Researcher: The target is a bacterial plasmid stabilization system protein: MTTYRLSDAAQSDIIEILGWTHATFGAAARKRYEKLLATALRDVAVDPLRAGTNIRAELGEDVRSYHLRYSRERAKSETGLVKNPRHLLLYRALRPGLVGVGRVLHDSMEIERHLPDDYGDITF

The starting binder is a nanobody, numbered sequentially along its chain: EVQLLESGGGLVQAGDSLRLSCAASGRTSSIYSMGWFRQAPGKEREFVAAINLKLGSTYYADSVKGRFTISRDNAKNTVYLQMNSLKPEDTAIYYCAAARQLLLGLGLGEEDYDYWGQGTQVTVSS

Folding the sequences together gives this model.
């Protein structure tokens, strides 16, 4: 059996993302993004090392990231798919059959967290 | 610790409506989702409906879609199941369940829920 658990922070991230999507683009867009998130969570739970995941040792032991774009086609519905998703999952395999999802972040925020690794680390 | 108390069950005739309530008490701030399951005699317990308390999104089993509506009153920490156009096959013990995790449209299994009520009987006669 394979499953995932969301941290409190990850749940808050999801609530914010879906709430903003609903308020900005309406209920249909929120449903499409919700299906994308659900699909991506299942994808990493089934195969935590799947294509599209990256090792993120700088963020912690066994931490990996997975961009939602890699689940786009599997999340397709009659109303379409999310064309340009902008979020990634930060997670780790806690044990066989269980993935812990720590955050769901906008990919620009993930870039900012890595600024000290290059000359782009300028005081903000 | 969360406690769930169902009410509103009873005996009705086919075609009637019935409204179930589930009141949550205790550490309710830890609850992200609530739902309803049902178990008919001799059958496995099955998913009926769920709602994300903070988002308001709802999910339904195909067998009840269009007839049942789940809703919430966050001020009272209560969810409701409005059951319309009842059929004899809706006869079951209805259980309220609550989860400490968001359910994103695919978490329909019993294992996704952390707290359970004792159930309320709904009997639909022909």
């Amino acid at each position: 059996m394979t499953t995932y658990r969301l941290s409190d922070a990850a749940q808050s991230d999801i609530i914010e993302i879906l709430g903003w999507t609903h308020a900005t683009f309406g209920a249909a867009a929120r449903k499409r993004y919700e299906k994308l998130l659900a699909t991506a969570l299942r994808d990493v739970a089934v195969d935590p090392l799947r294509a599209g995941t990256n090792i993120r040792a700088e963020l912690g032991e066994d931490v990996r990231s997975y961009h939602l774009r890699y689940s786009r086609e599997r999340a397709k519905s009659e109303t379409g798919l999310v064309k340009n998703p902008r979020h990634l999952l930060l997670y780790r395999a806690l044990r066989p059959g269980l993935v812990g999802v720590g955050r769901v972040l906008h990919d620009s925020m993930e870039i900012e967290r890595h600024l000290p690794d290059d000359y782009g680390d300028i005081t903000f | 610790e969360v406690q769930l108390l169902e009410s509103g069950g009873g005996l009705v005739q086919a075609g009637d409506s019935l409204r179930l309530s589930c009141a949550a008490s205790g550490r309710t701030s830890s609850i992200y989702s609530m739902g309803w399951f049902r178990q008919a005699p001799g059958k496995e317990r099955e998913f009926v409906a769920a709602i994300n308390l903070k988002l308001g999104s709802t999910y339904y089993a195909d067998s009840v879609k269009g007839r049942f509506t789940i809703s919430r009153d966050n001020a009272k920490n209560t969810v409701y199941l409005q059951m319309n156009s009842l059929k004899p096959e809706d006869t079951a013990i209805y259980y309220c369940a609550a989860a400490r995790q968001l359910l994103l449209g695919l978490g329909l299994g019993e294992e996704d829920y952390d707290y359970w009520g004792q159930g309320t009987q709904v009997t639909v006669s022909s």

Where does it sit?

Modeller: Across a helical surface and a neighbouring strand. The binder's CDR1 and CDR2 loops meet target Ile15, while CDR3 reaches from the helices to the strand at target Tyr4 to Leu6. All structures and outcomes here are computed predictions, not measurements. Each trial alters the best design so far, the template.

Researcher: Any binding penalty from Y32L?

Modeller: Yes, a predicted penalty. In CDR1, Tyr32 rests against target Gln11 and Ile15. Leucine keeps only Gln11, so the ring's reach probably matters.

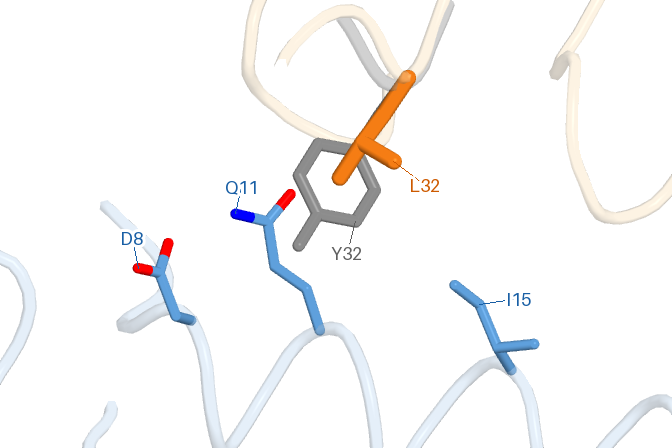
Y32L beside target Asp8, Gln11 and Ile15, with the old side chain gray, the new one orange and target residues blue. Dashes in these pictures mark polar contacts in a single prediction; a bond that most other predictions lack is treated as absent in the text.

Researcher: Which binds more tightly, the N52L variant or the template?

Modeller: The variant, by prediction, so it becomes the template. Either residue at this CDR2 position only grazes target Glu34. The benefit may be indirect: among other shifts, binder Leu104 gains a backbone hydrogen bond to target Tyr4 and contact with Leu41.

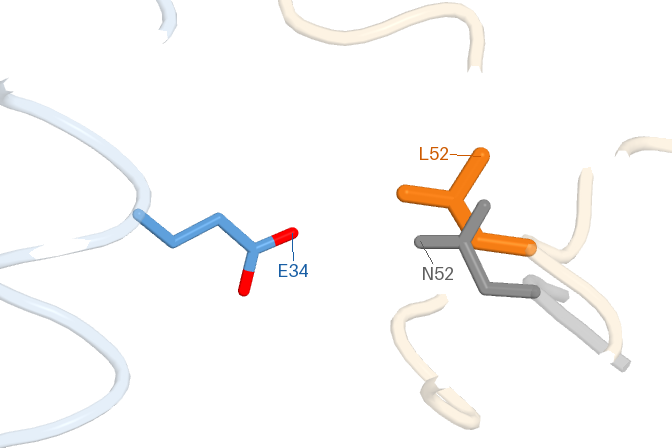
N52L beside target Glu34.

Researcher: How is binding affected by R100L+L102F+L104G+G105S?

Modeller: Very negatively, in the prediction. In the template's CDR3, Arg100 and Leu102 make backbone hydrogen bonds to target Gln11, and Leu104 nestles among target Ile14, Glu34, Ala38 and Leu41. The variant cannot be placed reliably, and no single replacement can take the blame.

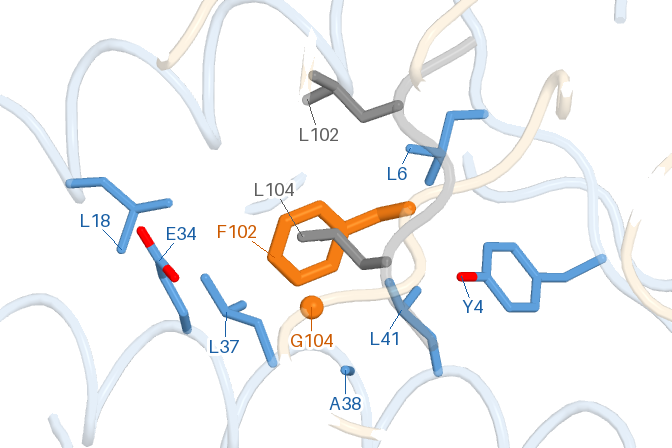
L102F and L104G near target Tyr4, Leu6, Glu34 and Leu41.

Researcher: Tighter or looser after L104Y?

Modeller: Far looser, as modelled, with no dependable placement. Leucine's largely nonpolar niche between target Ile14, Ala38 and Leu41 may not accommodate a larger ring with a polar tip.

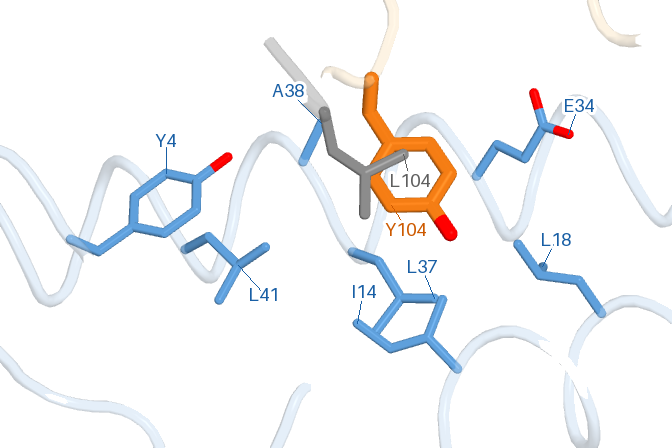
L104Y among target Ile14, Glu34, Ala38 and Leu41.

Researcher: Any penalty from Y32D+L55M+L104N+L106F?

Modeller: Yes, a large predicted one. The original residues cover target Ile15, Leu18, Ile14 and Tyr4; the variant's position is uncertain. Making binder Tyr32 and Leu104 small and polar plausibly sacrifices nonpolar contact, though the effects cannot be separated.

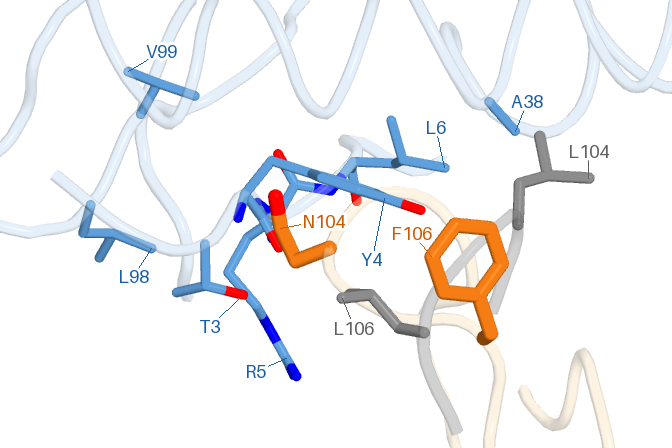
L106F and L104N laid onto the template's pose, near target Thr3, Tyr4, Leu6 and Ala38.

Researcher: Compare L102T with the template: which binds more tightly?

Modeller: The template, by a wide computed margin. Binder Leu102 lies against target Gln11 and Ile14. Threonine holds no lasting contact, the binder shifts, and packing against target Tyr4, Arg5 and Leu41 goes too. This leucine appears to anchor the loop.

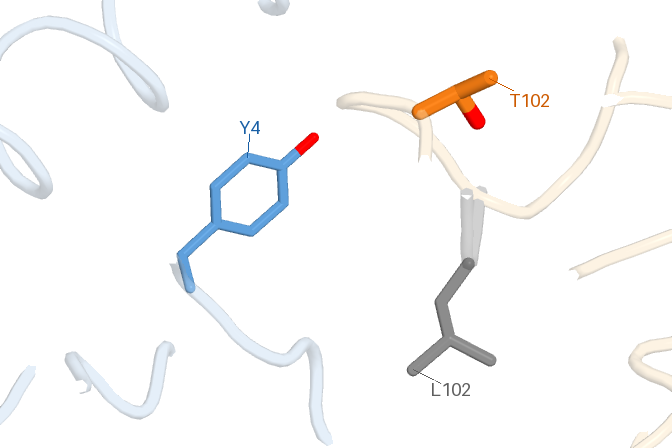
L102T near target Tyr4, with the old binder laid onto the new pose.

Researcher: What does K54L+S57Y+L102Y+L104W do to binding?

Modeller: It is predicted to weaken it greatly. In the template, Lys54 touches target Ile15, and Ser57 hydrogen-bonds to target Arg30 and Glu34. No trustworthy arrangement emerges for the variant. Crowding by aromatics at both CDR3 leucine positions is one possible cause.

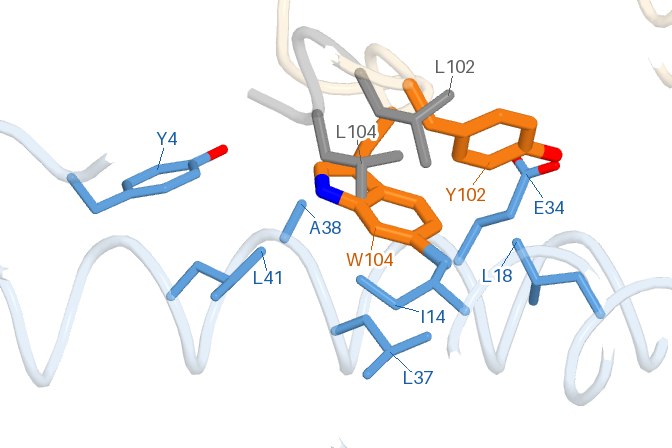
L104W and L102Y near target Tyr4, Ile14, Glu34 and Leu41.

Researcher: Tighter or looser after L106K?

Modeller: Tighter, by prediction, and the replacement is carried forward. Like leucine, this CDR3 lysine lies against target Tyr4, but it adds a hydrogen bond to target Thr3. A long chain with a polar end seems to suit the strand, even though other binder hydrogen bonds to Tyr4 disappear.

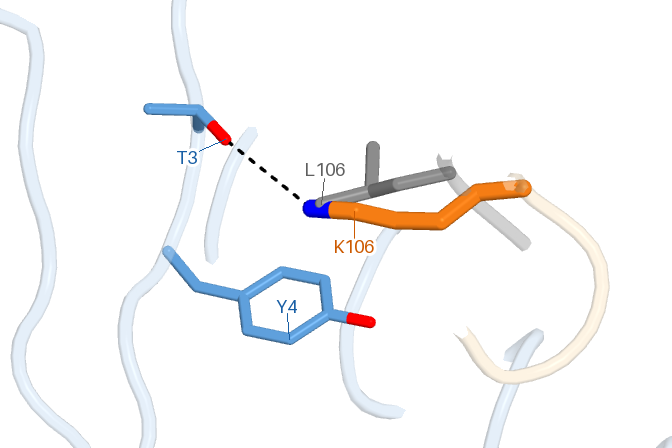
L106K beside target Thr3 and Tyr4.

Researcher: Does Q101F carry a penalty?

Modeller: A heavy one is predicted. Gln101 in CDR3 contacts target Arg5 and Leu6 and hydrogen-bonds to the Leu6 backbone. Phenylalanine retains only the Arg5 contact. Its ring cannot supply that bond, which likely contributes to the loss.

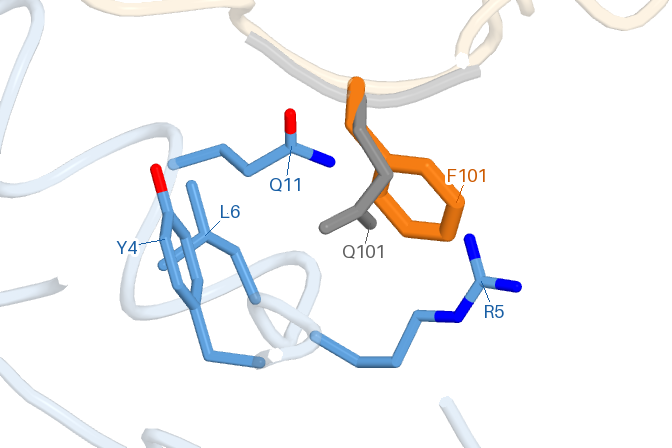
Q101F beside target Tyr4, Arg5, Leu6 and Gln11.

Researcher: Which holds the target more tightly, S57T or the template?

Modeller: Neither; their predictions look equivalent, so serine stays. In this template, CDR2's Ser57 hydrogen-bonds to target Glu34. Threonine bonds to target Arg30 as well, but binder Tyr59 loses its bond to Glu34, perhaps cancelling the gain.

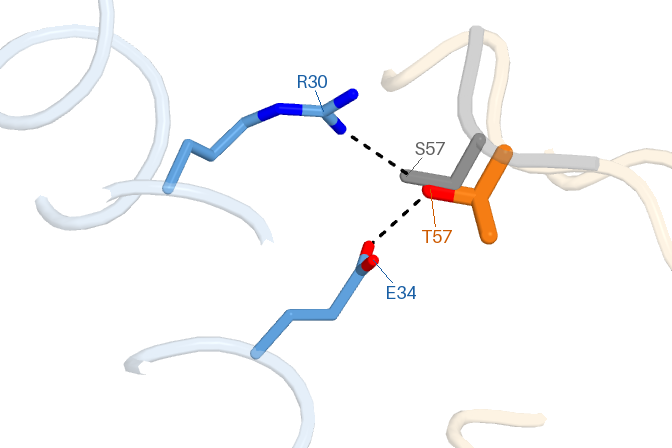
S57T beside target Arg30 and Glu34.

Researcher: How is binding affected by L55M?

Modeller: Negatively, as computed. Leu55 in CDR2 covers target Ile15 and Leu18 and makes a backbone hydrogen bond to target Arg30. Methionine keeps the packing without the bond. A branched, less flexible side chain may fit this patch better.

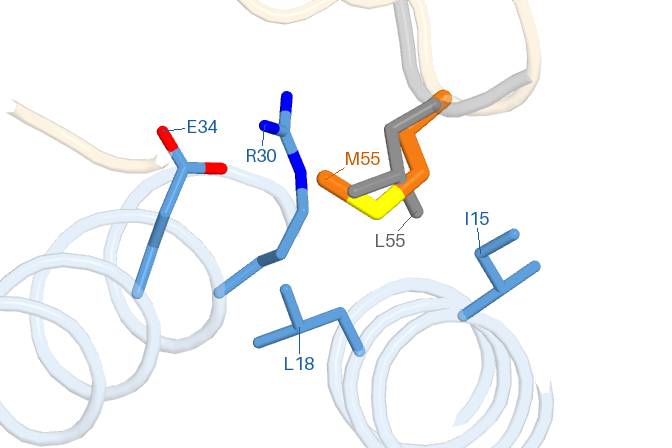
L55M near target Ile15, Leu18, Arg30 and Glu34.

Researcher: Tighter or looser with S57N?

Modeller: Looser, in the prediction. Asparagine keeps serine's hydrogen bond to target Glu34 and adds one to Arg30, so the contacts do not explain the decline.

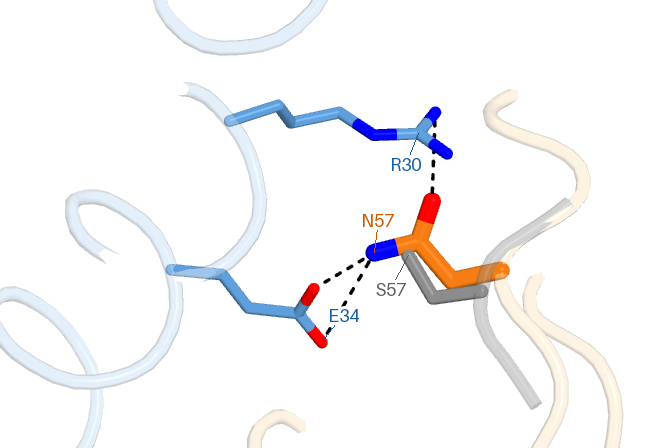
S57N beside target Arg30 and Glu34.

Researcher: Any cost to binding from Y32D+S57D+L102D+G105Y?

Modeller: Yes, a severe predicted cost, and the variant's placement is unresolved. Aspartates replace binder residues that cover target Ile14 and Ile15 or bond to Glu34, while tyrosine replaces a glycine brushing target Ala38. Buried charge, repulsion and crowding could all contribute.

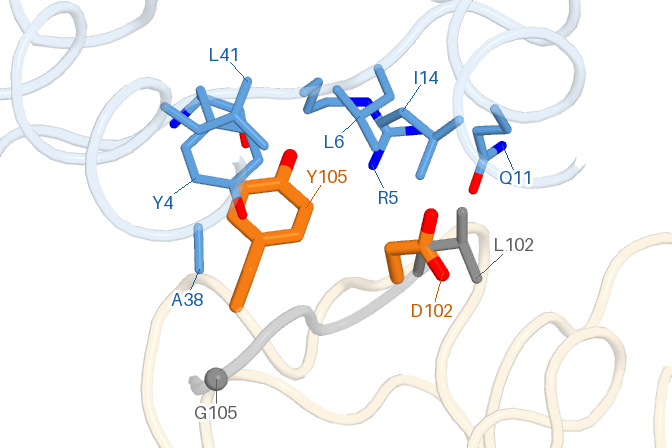
G105Y and L102D laid onto the template's pose, near target Gln11, Ile14, Ala38 and Leu41.

Researcher: Between L55Q and the template, which binds more tightly?

Modeller: The template is expected to, by far. Glutamine only skims target Ile15, Leu18 and Arg30, all of which leucine engages, and binder Lys54 loses its contact with Ile15. The patch apparently needs a nonpolar partner, consistent with methionine's milder loss.

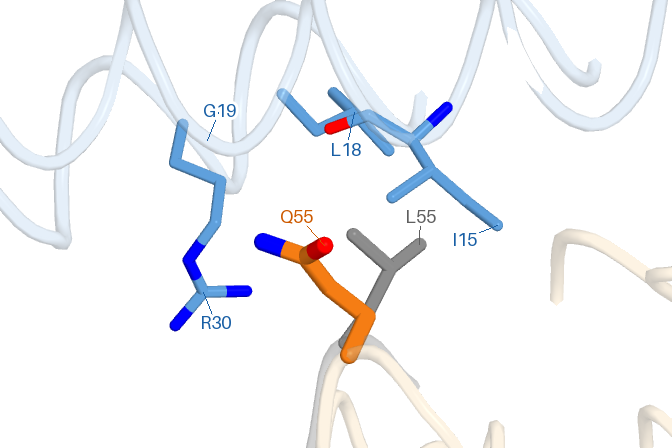
L55Q near target Ile15, Leu18, Gly19 and Arg30.

Researcher: How does L52R affect binding?

Modeller: It doesn't, really, in the prediction, so leucine stays. Arginine turns a glancing contact with target Glu34 into a salt bridge, but binder Tyr59 loses its hydrogen bond there. As with S57T, one polar interaction may simply be traded for another.

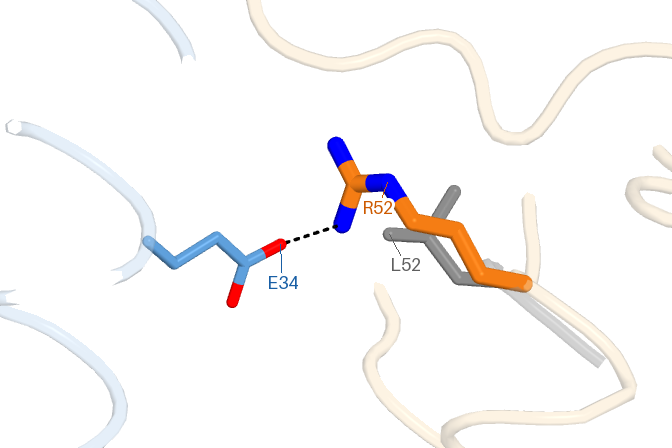
L52R beside target Glu34.

Researcher: Tighter or looser after I31L+L55I+Y59H+D114A?

Modeller: Tighter, as modelled, and all four enter the template. Binder Ile55 still covers target Ile15 and Leu18, without the backbone bond to Arg30. Binder His59 only brushes target Glu34, where tyrosine forms a hydrogen bond. Binder positions 31 and 114 make no persistent contact before or after.

Meanwhile, binder Leu102 and Leu104 gain backbone hydrogen bonds to target Tyr4, and Leu104 regains target Leu41. Better seating of CDR3 may be the reason, but no individual replacement can be credited.

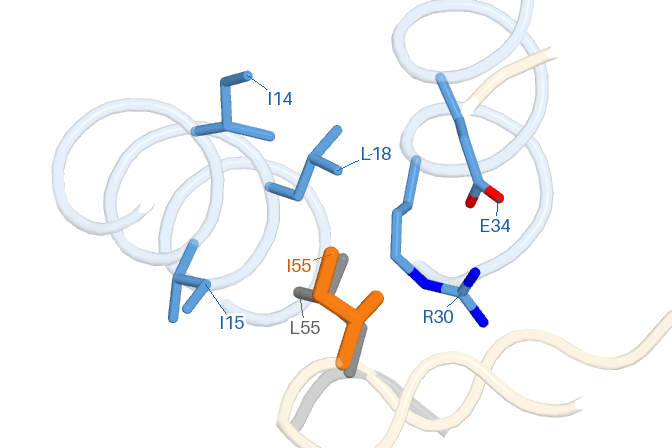
L55I near target Ile14, Ile15, Leu18 and Arg30.

Researcher: Any penalty from L102G?

Modeller: Yes, a large computed one. Binder Leu102 now fits against target Leu6, Gln11 and Ile14; with glycine, no reliable binding arrangement appears. As with threonine, the loop probably misses leucine's nonpolar bulk.

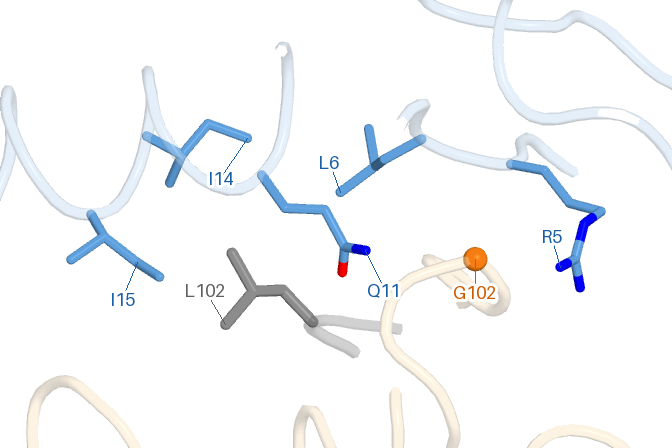
L102G laid onto the template's pose, near target Leu6, Gln11 and Ile14.

Researcher: Compare L103F with the template: which is tighter?

Modeller: The template, by a large predicted margin. Binder Leu103 hardly reaches target Tyr4, and phenylalanine has no sustained contact. The damage may pass through its neighbours, since binder Leu102 and Leu104 both lose their backbone bonds to Tyr4.

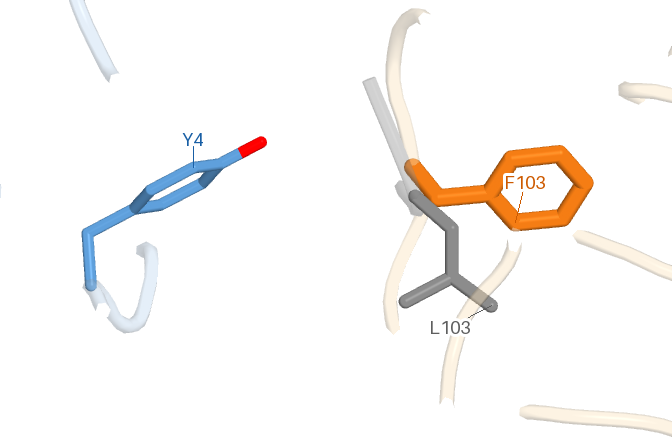
L103F beside target Tyr4.

Researcher: Which design comes out best overall?

Modeller: The one carrying I31L+N52L+L55I+Y59H+L106K+D114A. It is predicted to bind far better than the start, with a confidently modelled interface. Its sequence is: EVQLLESGGGLVQAGDSLRLSCAASGRTSSLYSMGWFRQAPGKEREFVAAILLKIGSTHYADSVKGRFTISRDNAKNTVYLQMNSLKPEDTAIYYCAAARQLLLGKGLGEEDYAYWGQGTQVTVSS

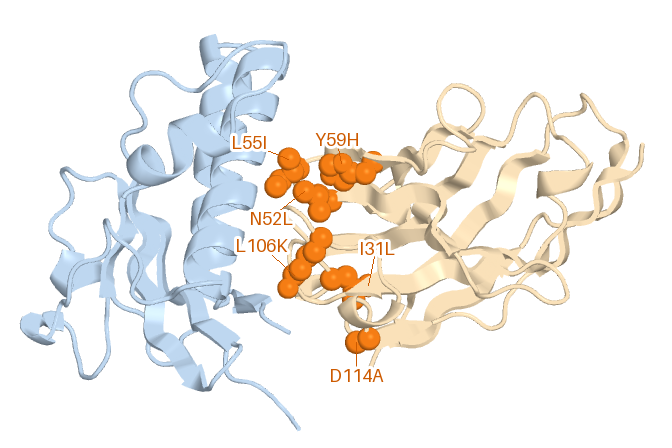
The whole final complex, with the target pale blue, the binder pale orange and side chains that differ from the start as orange spheres.

Researcher: What does this target want from a binder?

Modeller: The predictions favor leucines at binder positions 102 and 104, filling the nonpolar surface around target Ile14 while their backbones bond to Tyr4. Along the target's strand, they favor binder Gln101 for its hydrogen bond, Lys106 for packing plus a polar tip, and keeping Leu103 despite its scant contact.

Over target Ile15 and Leu18, they favor binder Tyr32 and a branched nonpolar residue at 55. Facing target Glu34, serine or threonine suits binder position 57, while leucine and arginine do about equally well at 52.

They argue against shrinking Leu102, putting aromatics at 101, 103 or 104, or making 55 polar. Extra polar contacts to target Arg30 or Glu34 bring no predicted gain in these trials.